Side-chain changes in a minibinder against phosphinothricin acetyltransferase

The target is phosphinothricin acetyltransferase from Chloroflexota, possibly a single domain of it.

Target sequence: MRIDIVTQADVELYEAFQRLVPQLTDNNPPPSLDDLADLVRDAASTLMIARDADGKIVGALTLSVYRVPTGIRSIIEDVIVDNTARGQGIGEALMKRAIEIAREKGAQNISLTSNPMREAANRLYLRVGFKKRETNAYQMKL

Starting binder sequence: GDREYEARLDRLRRRYLRKDLVVFRAKLEVRAAGGPDAEEQLRALKAMSRRLTEERWEFRKEMKAEHEREKAAQ

Modelled complex:
């Protein structure tokens, strides 16, 4: 299993996200090739993928690192592990690589949010060193 | 059945990939040329890409609903 940082959008990446995104959510369309190209070019975003022994893309994670007046922060979004590849430490490997990159970029912390119903994912976050925060999360649809 | 449904999804995916490639290549050409209208052209191409994504998503939802109705009728 290998973790790669994506530097170019291509057909392989597009096909992988058509397969992976429906396993994460039914509320958003899988990205177009143009969406992926924009993501890869975005300076604040790092898209990484996990490949199995055969080279198939079986996981993905997006890390955002950004500046605010009080420092450099980071957030993990859209962690996906292919259902057929679960139980092989892929989620943990993606998370550890993201933490390493955030540290290299000078981020003071790394955050994520998670549905409380995703018990296995939540156990993983605690195992890799995240702590549950006691704070309110507010969202407005635009 | 399920095999026919999956084949329809695959055809939809391939159809929209071809359209996406047209937009992707067009944006590369606009960036390489760099003319005075480049930003306007890129915005128009992004809008086209968004429309293609919406169309694909609507077709996929219709296909899923039709499939579910066919399964329920059996």
């Amino acid at each position: 299993m290998r973790i790669d940082i994506v530097t170019q959008a291509d057909v392989e990446l597009y096909e992988a996200f058509q397969r992976l995104v429906p396993q994460l959510t039914d509320n958003n369309p899988p990205p177009s090739l143009d969406d992926l190209a924009d993501l890869v070019r975005d300076a604040a975003s790092t898209l990484m993928i996990a490949r199995d022994a055969d080279g198939k893309i079986v996981g993905a994670l997006t890390l955002s690192v950004y500046r605010v007046p009080t420092g450099i922060r980071s957030i993990i979004e859209d962690v996906i592990v292919d259902n057929t590849a679960r139980g092989q430490g892929i989620g943990e490997a993606l998370m550890k690589r993201a933490i390493e990159i955030a540290r290299e970029k000078g981020a003071q912390n790394i955050s994520l949010t998670s549905n409380p119903m995703r018990e296995a994912a939540n156990r993983l976050y605690l195992r890799v060193g995240f702590k549950k925060r006691e704070t309110n999360a507010y969202q407005m649809k635009l | 059945g399920d095999r026919e449904y999956e084949a329809r999804l695959d055809r939809l995916r391939r159809r929209y990939l071809r359209k996406d490639l047209v937009v992707f290549r067009a944006k590369l050409e606009v960036r390489a040329a760099g003319g005075p209208d480049a930003e306007e052209q890129l915005r128009a191409l992004k809008a086209m890409s968004r429309r293609l994504t919406e169309e694909r998503w609507e077709f996929r939802k219709e296909m899923k609903a039709e499939h579910e109705r066919e399964k329920a009728a059996q």

All structures and effects here are computed, not measured, and real binding may differ.

Step 1. The starting binder is the first parent, meaning the best design so far, against which a change is judged. Its R31, on helix 1, rests against the target's R41, although both are positive. Does R31Q weaken or strengthen binding to the target?

Prediction: Weakens. Glutamine only grazes R41. Binder L21 gains contact with target V11, while binder R13 stops packing against target E15. The lost packing may outweigh any relief from charge repulsion, and the parent stays.

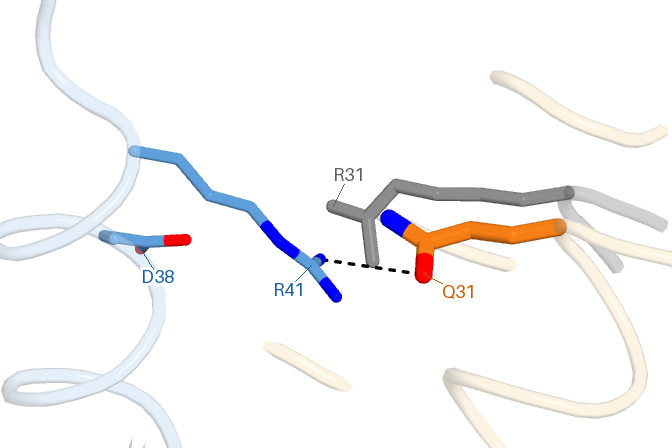
R31Q near target D38 and R41, with the old side chain in gray, the new one in orange and target residues in blue. Dashes in these pictures mark polar contacts in a single prediction; only those that persist from model to model count as bonds in the text.

Step 2. Binder L21, on helix 1, lies against target L33. What is the effect of L21M on binding?

Prediction: Essentially none. Methionine meets the same residue, suggesting that either nonpolar side chain can cover this spot. The parent keeps leucine.

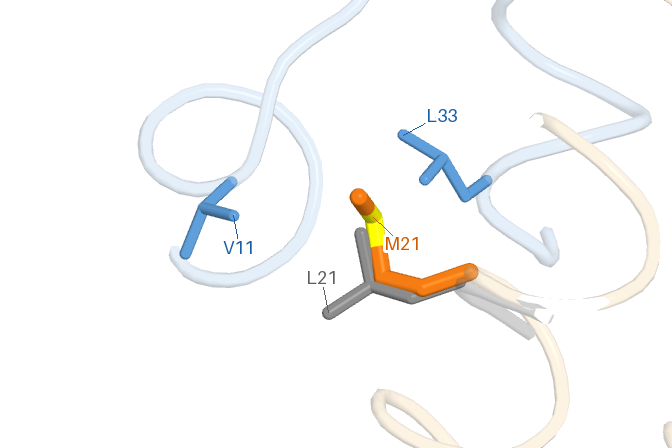
L21M with target V11 and L33.

Step 3. Binder W57, on helix 2, lies across the target loop at D26, N28, P29 and P30. What does W57V do to affinity for the target?

Prediction: Lowers it sharply. The binder can no longer be placed reliably, so its new contacts are unknown. Valine is probably too small to replace the broad ring that covers this loop. Tryptophan stays.

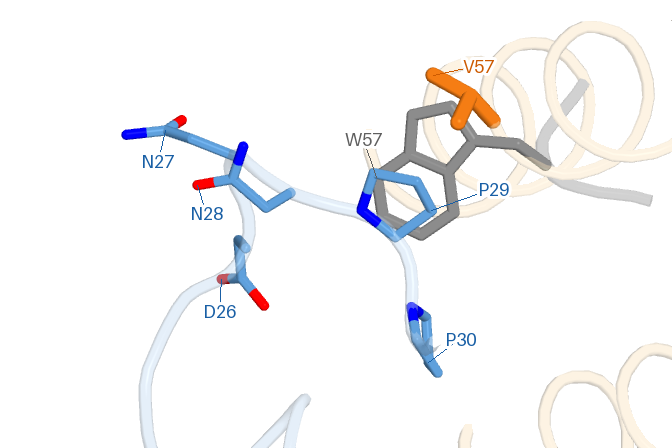
W57V beside target D26, N27, N28, P29 and P30.

Step 4. Binder R31 still leans on target R41. Does R31N weaken or strengthen binding?

Prediction: Weakens. Asparagine makes no lasting contact with the target, and binder D20 loses its hydrogen bond to the backbone of target L33. As with glutamine, a shorter side chain seems to give up packing that helps this parent. The change is dropped.

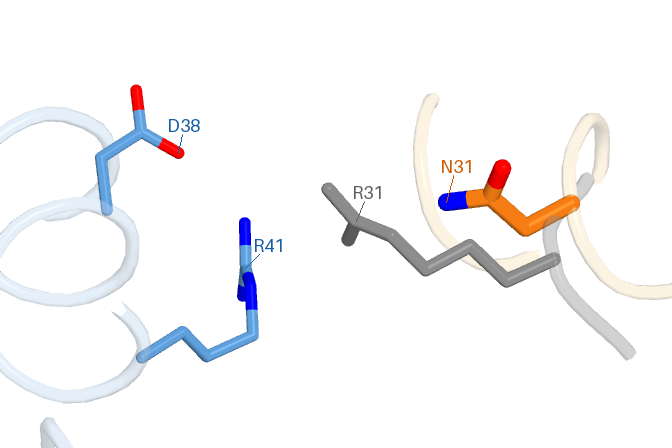
R31N with target D38 and R41.

Step 5. Binder R60, on helix 2, touches target P22. How does R60A affect binding?

Prediction: Improves it. Alanine has no stable contact of its own, but other binder residues switch partners. R13 gives up its packing and salt bridge with target E15 for backbone hydrogen bonds involving target Y14 and Q18. Binder R56 exchanges a hydrogen bond to Q18 for one to Y14. Removing the bulky arginine may let these neighbors settle more favorably. The R60A design becomes the parent.

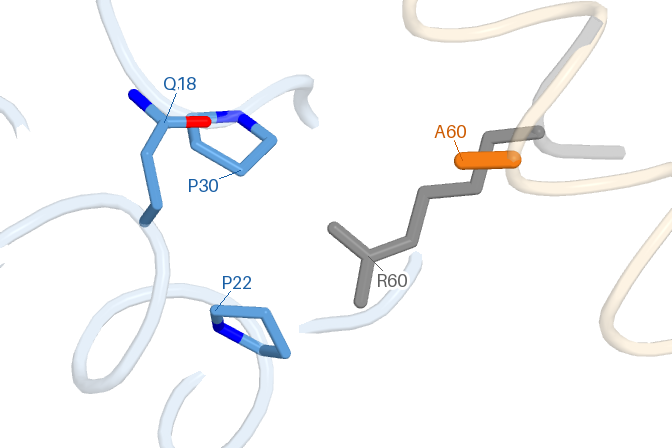
R60A with target Q18, P22 and P30.

Step 6. Binder K27, on helix 1, sits against target D34 and forms salt bridges with D34 and D38. What does K27M do to affinity?

Prediction: Raises it. Methionine keeps the D34 contact without the salt bridges. Binder L17, L21 and F24 gain packing against target E15, V11 and D34, respectively. In exchange, binder R13 loses its backbone hydrogen bond to target Y14, binder R31 its packing against target R41, and binder K46 its salt bridge to target D35. A closer fit along helix 1 plausibly outweighs these losses. K27M joins R60A in the parent.

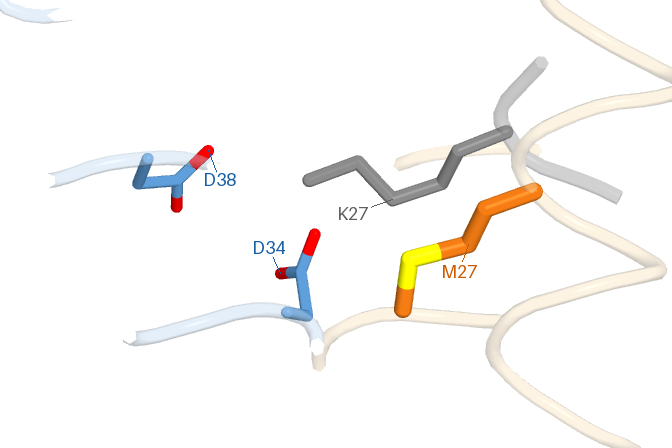
K27M with target D34 and D38.

Step 7. Binder D20, on helix 1, contacts target Y14, S32 and L33 and hydrogen-bonds to the L33 backbone. Does D20M weaken or strengthen binding?

Prediction: Weakens, by a large margin. Methionine touches the same residues but lacks the hydrogen bond. Binder R13 also lets go of target Q18, and binder L21 of target L33, despite some new packing elsewhere. Aspartate likely fixes the helix in place by accepting a bond from a backbone NH, a job for which methionine is poorly suited. The parent keeps D20.

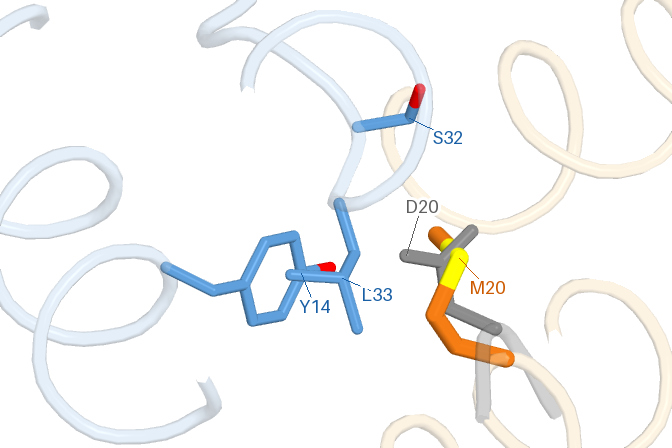
D20M with target Y14, S32 and L33.

Step 8. Binder M48, on helix 2, has no persistent contact with the target. What is the effect of M48E on binding?

Prediction: None to speak of. Glutamate does not engage the target either, which probably explains why the added charge matters so little. The change is not carried forward.

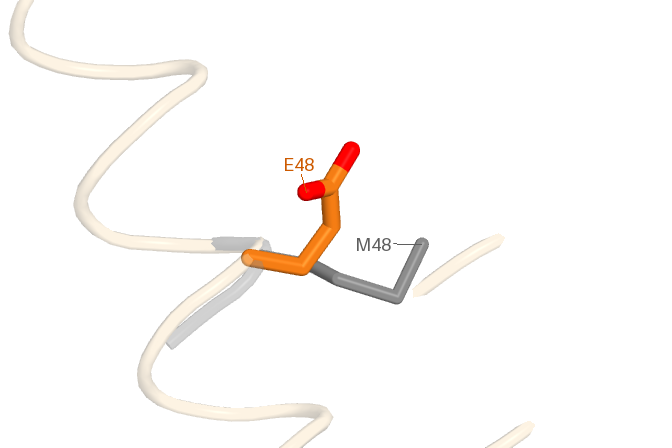
M48E, with no target residue near enough to be drawn.

Step 9. Binder S49, on helix 2, hydrogen-bonds to target S32. What does S49R do to affinity?

Prediction: Lowers it greatly. No trustworthy arrangement of the complex emerges. A likely reason is that serine fits where the two proteins come close, and arginine both removes its hydroxyl and crowds the space. Serine stays.

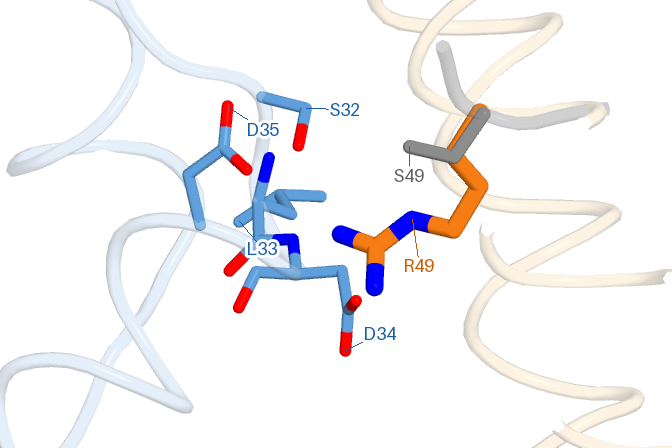
S49R overlaid on the parent's pose, with target S32, L33, D34 and D35.

Step 10. Binder K46, on helix 2, forms salt bridges with target D34 and D38, close to the positive target R41. Does K46Q weaken or strengthen binding?

Prediction: Weakens. Neutral glutamine only brushes D34. Attraction to the acidic patch appears to be worth more than relief from R41, perhaps especially now that binder position 27 is uncharged. Lysine is retained.

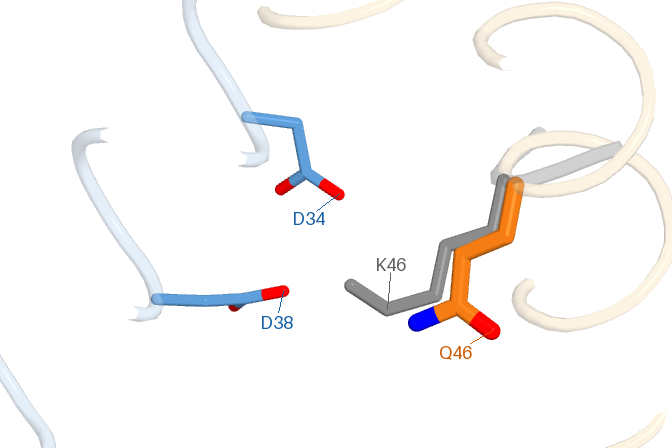
K46Q with target D34 and D38.

Step 11. Binder L17, on helix 1, nestles against target V11, Y14 and E15. How does L17F affect binding?

Prediction: Impairs it. Phenylalanine keeps V11 and Y14 and reaches target L33 in place of E15, while binder L21 loses both V11 and L33. The larger ring seems to displace its neighbor from a shared nonpolar patch. The parent keeps L17.

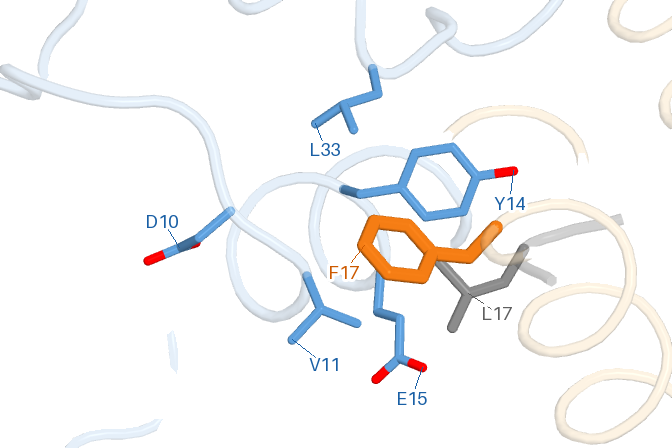
L17F with target D10, V11, Y14, E15 and L33.

Step 12. In the current parent, binder R56, on helix 2, hydrogen-bonds to target Y14, Q18 and the backbone of P30. What does R56Q do to affinity?

Prediction: Leaves it about unchanged. Glutamine keeps the bonds to Y14 and Q18 but not to P30. This suggests that the positive charge and the backbone bond are dispensable as long as a polar group reaches the other partners. The parent stays.

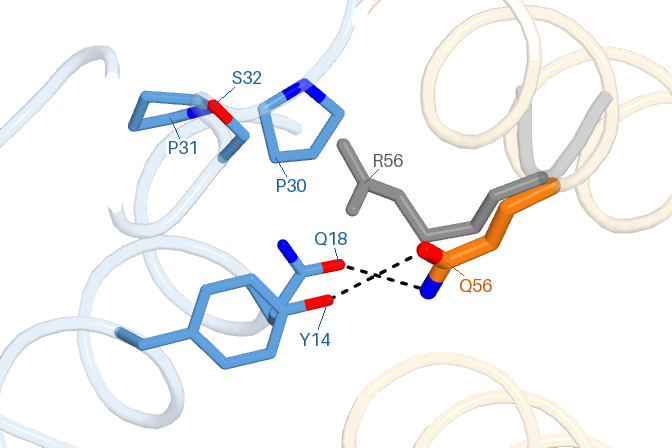
R56Q with target Y14, Q18, P30, P31 and S32.

Step 13. Binder R13, on helix 1, lies along target Q18 and hydrogen-bonds to its backbone. Does R13L weaken or strengthen binding?

Prediction: Weakens. Leucine makes only marginal contact with Q18. Its side chain is shorter and cannot donate a hydrogen bond, which probably accounts for the loss. Arginine stays.

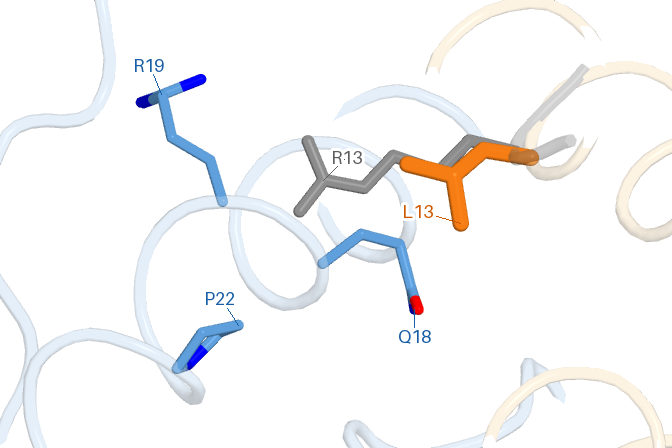
R13L with target Q18, R19 and P22.

Step 14. Binder R56 still bonds to target Y14, Q18 and the P30 backbone. What is the effect of R56V on binding?

Prediction: Impairs it severely. Valine scarcely reaches Q18 and forms none of those bonds. Binder W57 gains contact with target P30, but binder K64 loses its salt bridge to target D26. Set beside the tolerated glutamine, this points to a need for length and hydrogen bonding, although valine's poor fit in helices may contribute. The change is dropped.

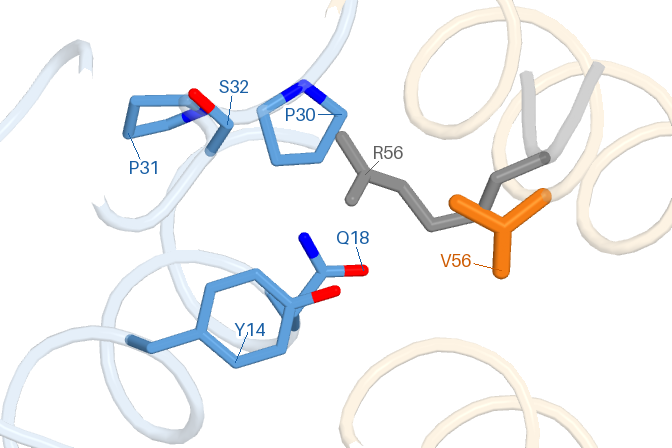
R56V with target Y14, Q18, P30, P31 and S32.

Step 15. Binder R31 now forms a salt bridge with target D34 and lies near target R41 without packing against it. What does R31I do to affinity?

Prediction: Leaves it much the same. Isoleucine has no regular partner on the target. Losing an attraction and a repulsion together may roughly cancel out. The parent is unchanged.

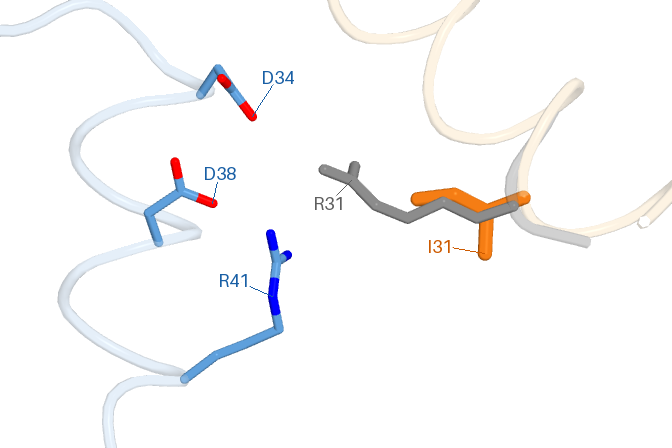
R31I with target D34, D38 and R41.

Step 16. Binder F24, on helix 1, covers target L33, D34 and A37. Does F24K weaken or strengthen binding?

Prediction: Weakens, drastically. The binder's position becomes too uncertain for contacts to be assigned. Although acidic residues are nearby, L33 and A37 offer a nonpolar surface, where a charged lysine is presumably a poor substitute for the ring. Phenylalanine stays.

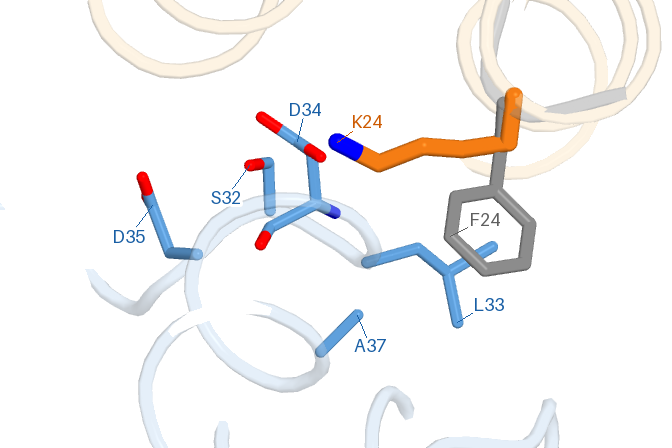
F24K overlaid on the parent's pose, with target S32, L33, D34, D35 and A37.

Step 17. With binder F24 again resting on target L33, D34 and A37, how does F24H affect binding?

Prediction: Impairs it. Histidine holds only L33. Binder R31 gains a salt bridge to target D38, while binder L17 loses contact with target E15. The smaller, more polar ring seems to do only part of phenylalanine's job, and it is not adopted.

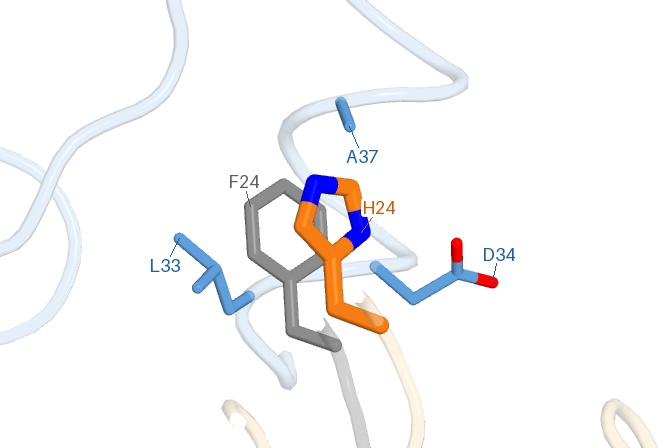
F24H with target L33, D34 and A37.

Step 18. Binder F24 reaches target L33, D34 and A37 from within helix 1. What does F24P do to affinity?

Prediction: Lowers it steeply. Proline touches L33 and D34 but misses A37. Binder V23 picks up contact with D34 as binder M27 loses it, and binder L21 parts from target V11 and L33. Proline lacks the backbone NH that a helix relies on, so it probably distorts helix 1 as well as removing the aromatic surface. The parent stays.

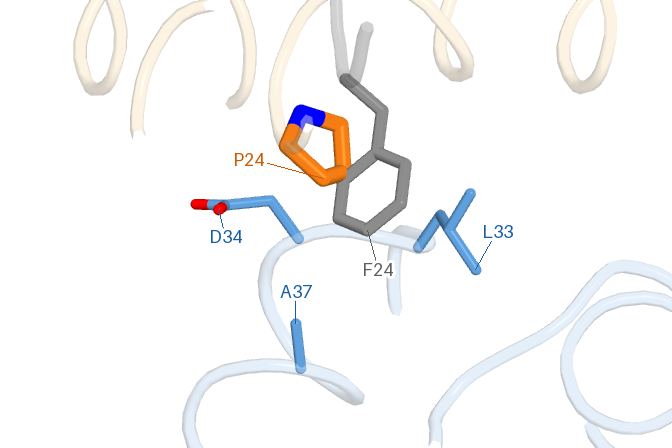
F24P with target L33, D34 and A37.

Step 19. In the parent carrying R60A and K27M, binder R31 pairs with target D34 and sits near target R41. Does R31Q weaken or strengthen binding here?

Prediction: Neither; it is about steady. Glutamine makes no sustained contact, and the change is not kept. The same change is unfavorable in step 1, possibly because arginine there has packing against R41 to lose. The effect of a change can depend on the parent that receives it.

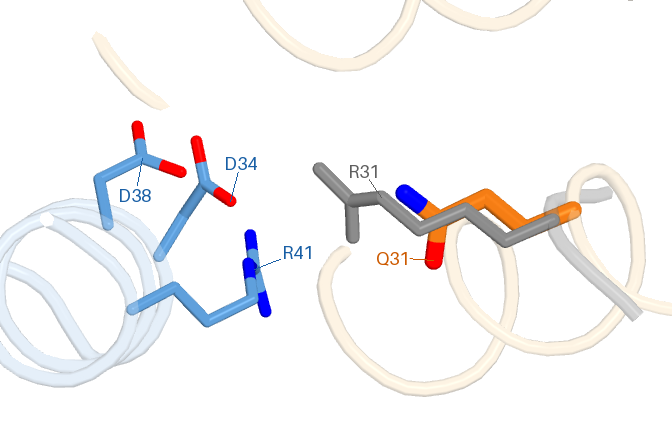
R31Q with target D34, D38 and R41.

The best design overall is the one from step 6, carrying K27M and R60A. It is predicted to bind far better than the starting binder, and its interface is modelled with confidence.

Final binder sequence: GDREYEARLDRLRRRYLRKDLVVFRAMLEVRAAGGPDAEEQLRALKAMSRRLTEERWEFAKEMKAEHEREKAAQ

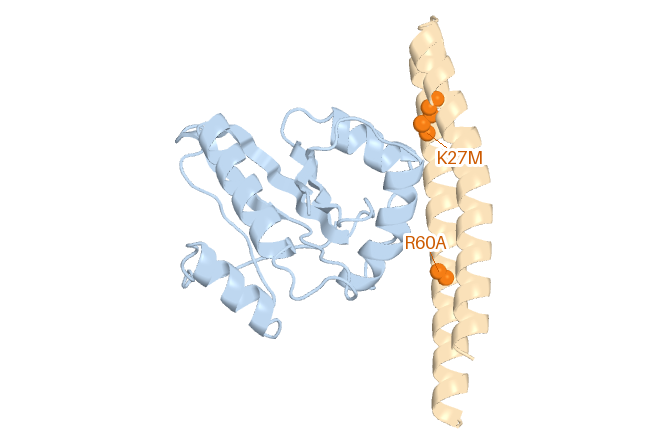
The whole final complex, with the target in pale blue, the binder in pale orange and the side chains that differ from the start as orange spheres.

For this target, the predictions favor a closely fitted nonpolar face on binder helix 1. Position 24 does best with phenylalanine over target L33, D34 and A37. Position 17 prefers leucine to phenylalanine beside target V11 and Y14, position 21 accepts leucine or methionine in the starting binder, and position 27 prefers methionine to lysine despite its acidic neighbors. Polar anchors accompany this face, with binder D20 and R13 bonding to the target backbone at L33 and Q18, respectively.

On binder helix 2, they favor a positive residue at 46 for target D34 and D38, a small hydrogen-bonding serine at 49 for target S32, arginine or glutamine at 56 for target Y14 and Q18, and a broad tryptophan at 57 against the target loop around P29. Alanine does better than arginine at binder position 60. Position 48 tolerates glutamate, and position 31 tolerates isoleucine or glutamine once K27M and R60A are in place.

The predictions argue most strongly against removing the hydrogen-bond acceptor at binder position 20, placing lysine or proline at 24, crowding 49 with arginine, and shortening 56 or 57 to valine.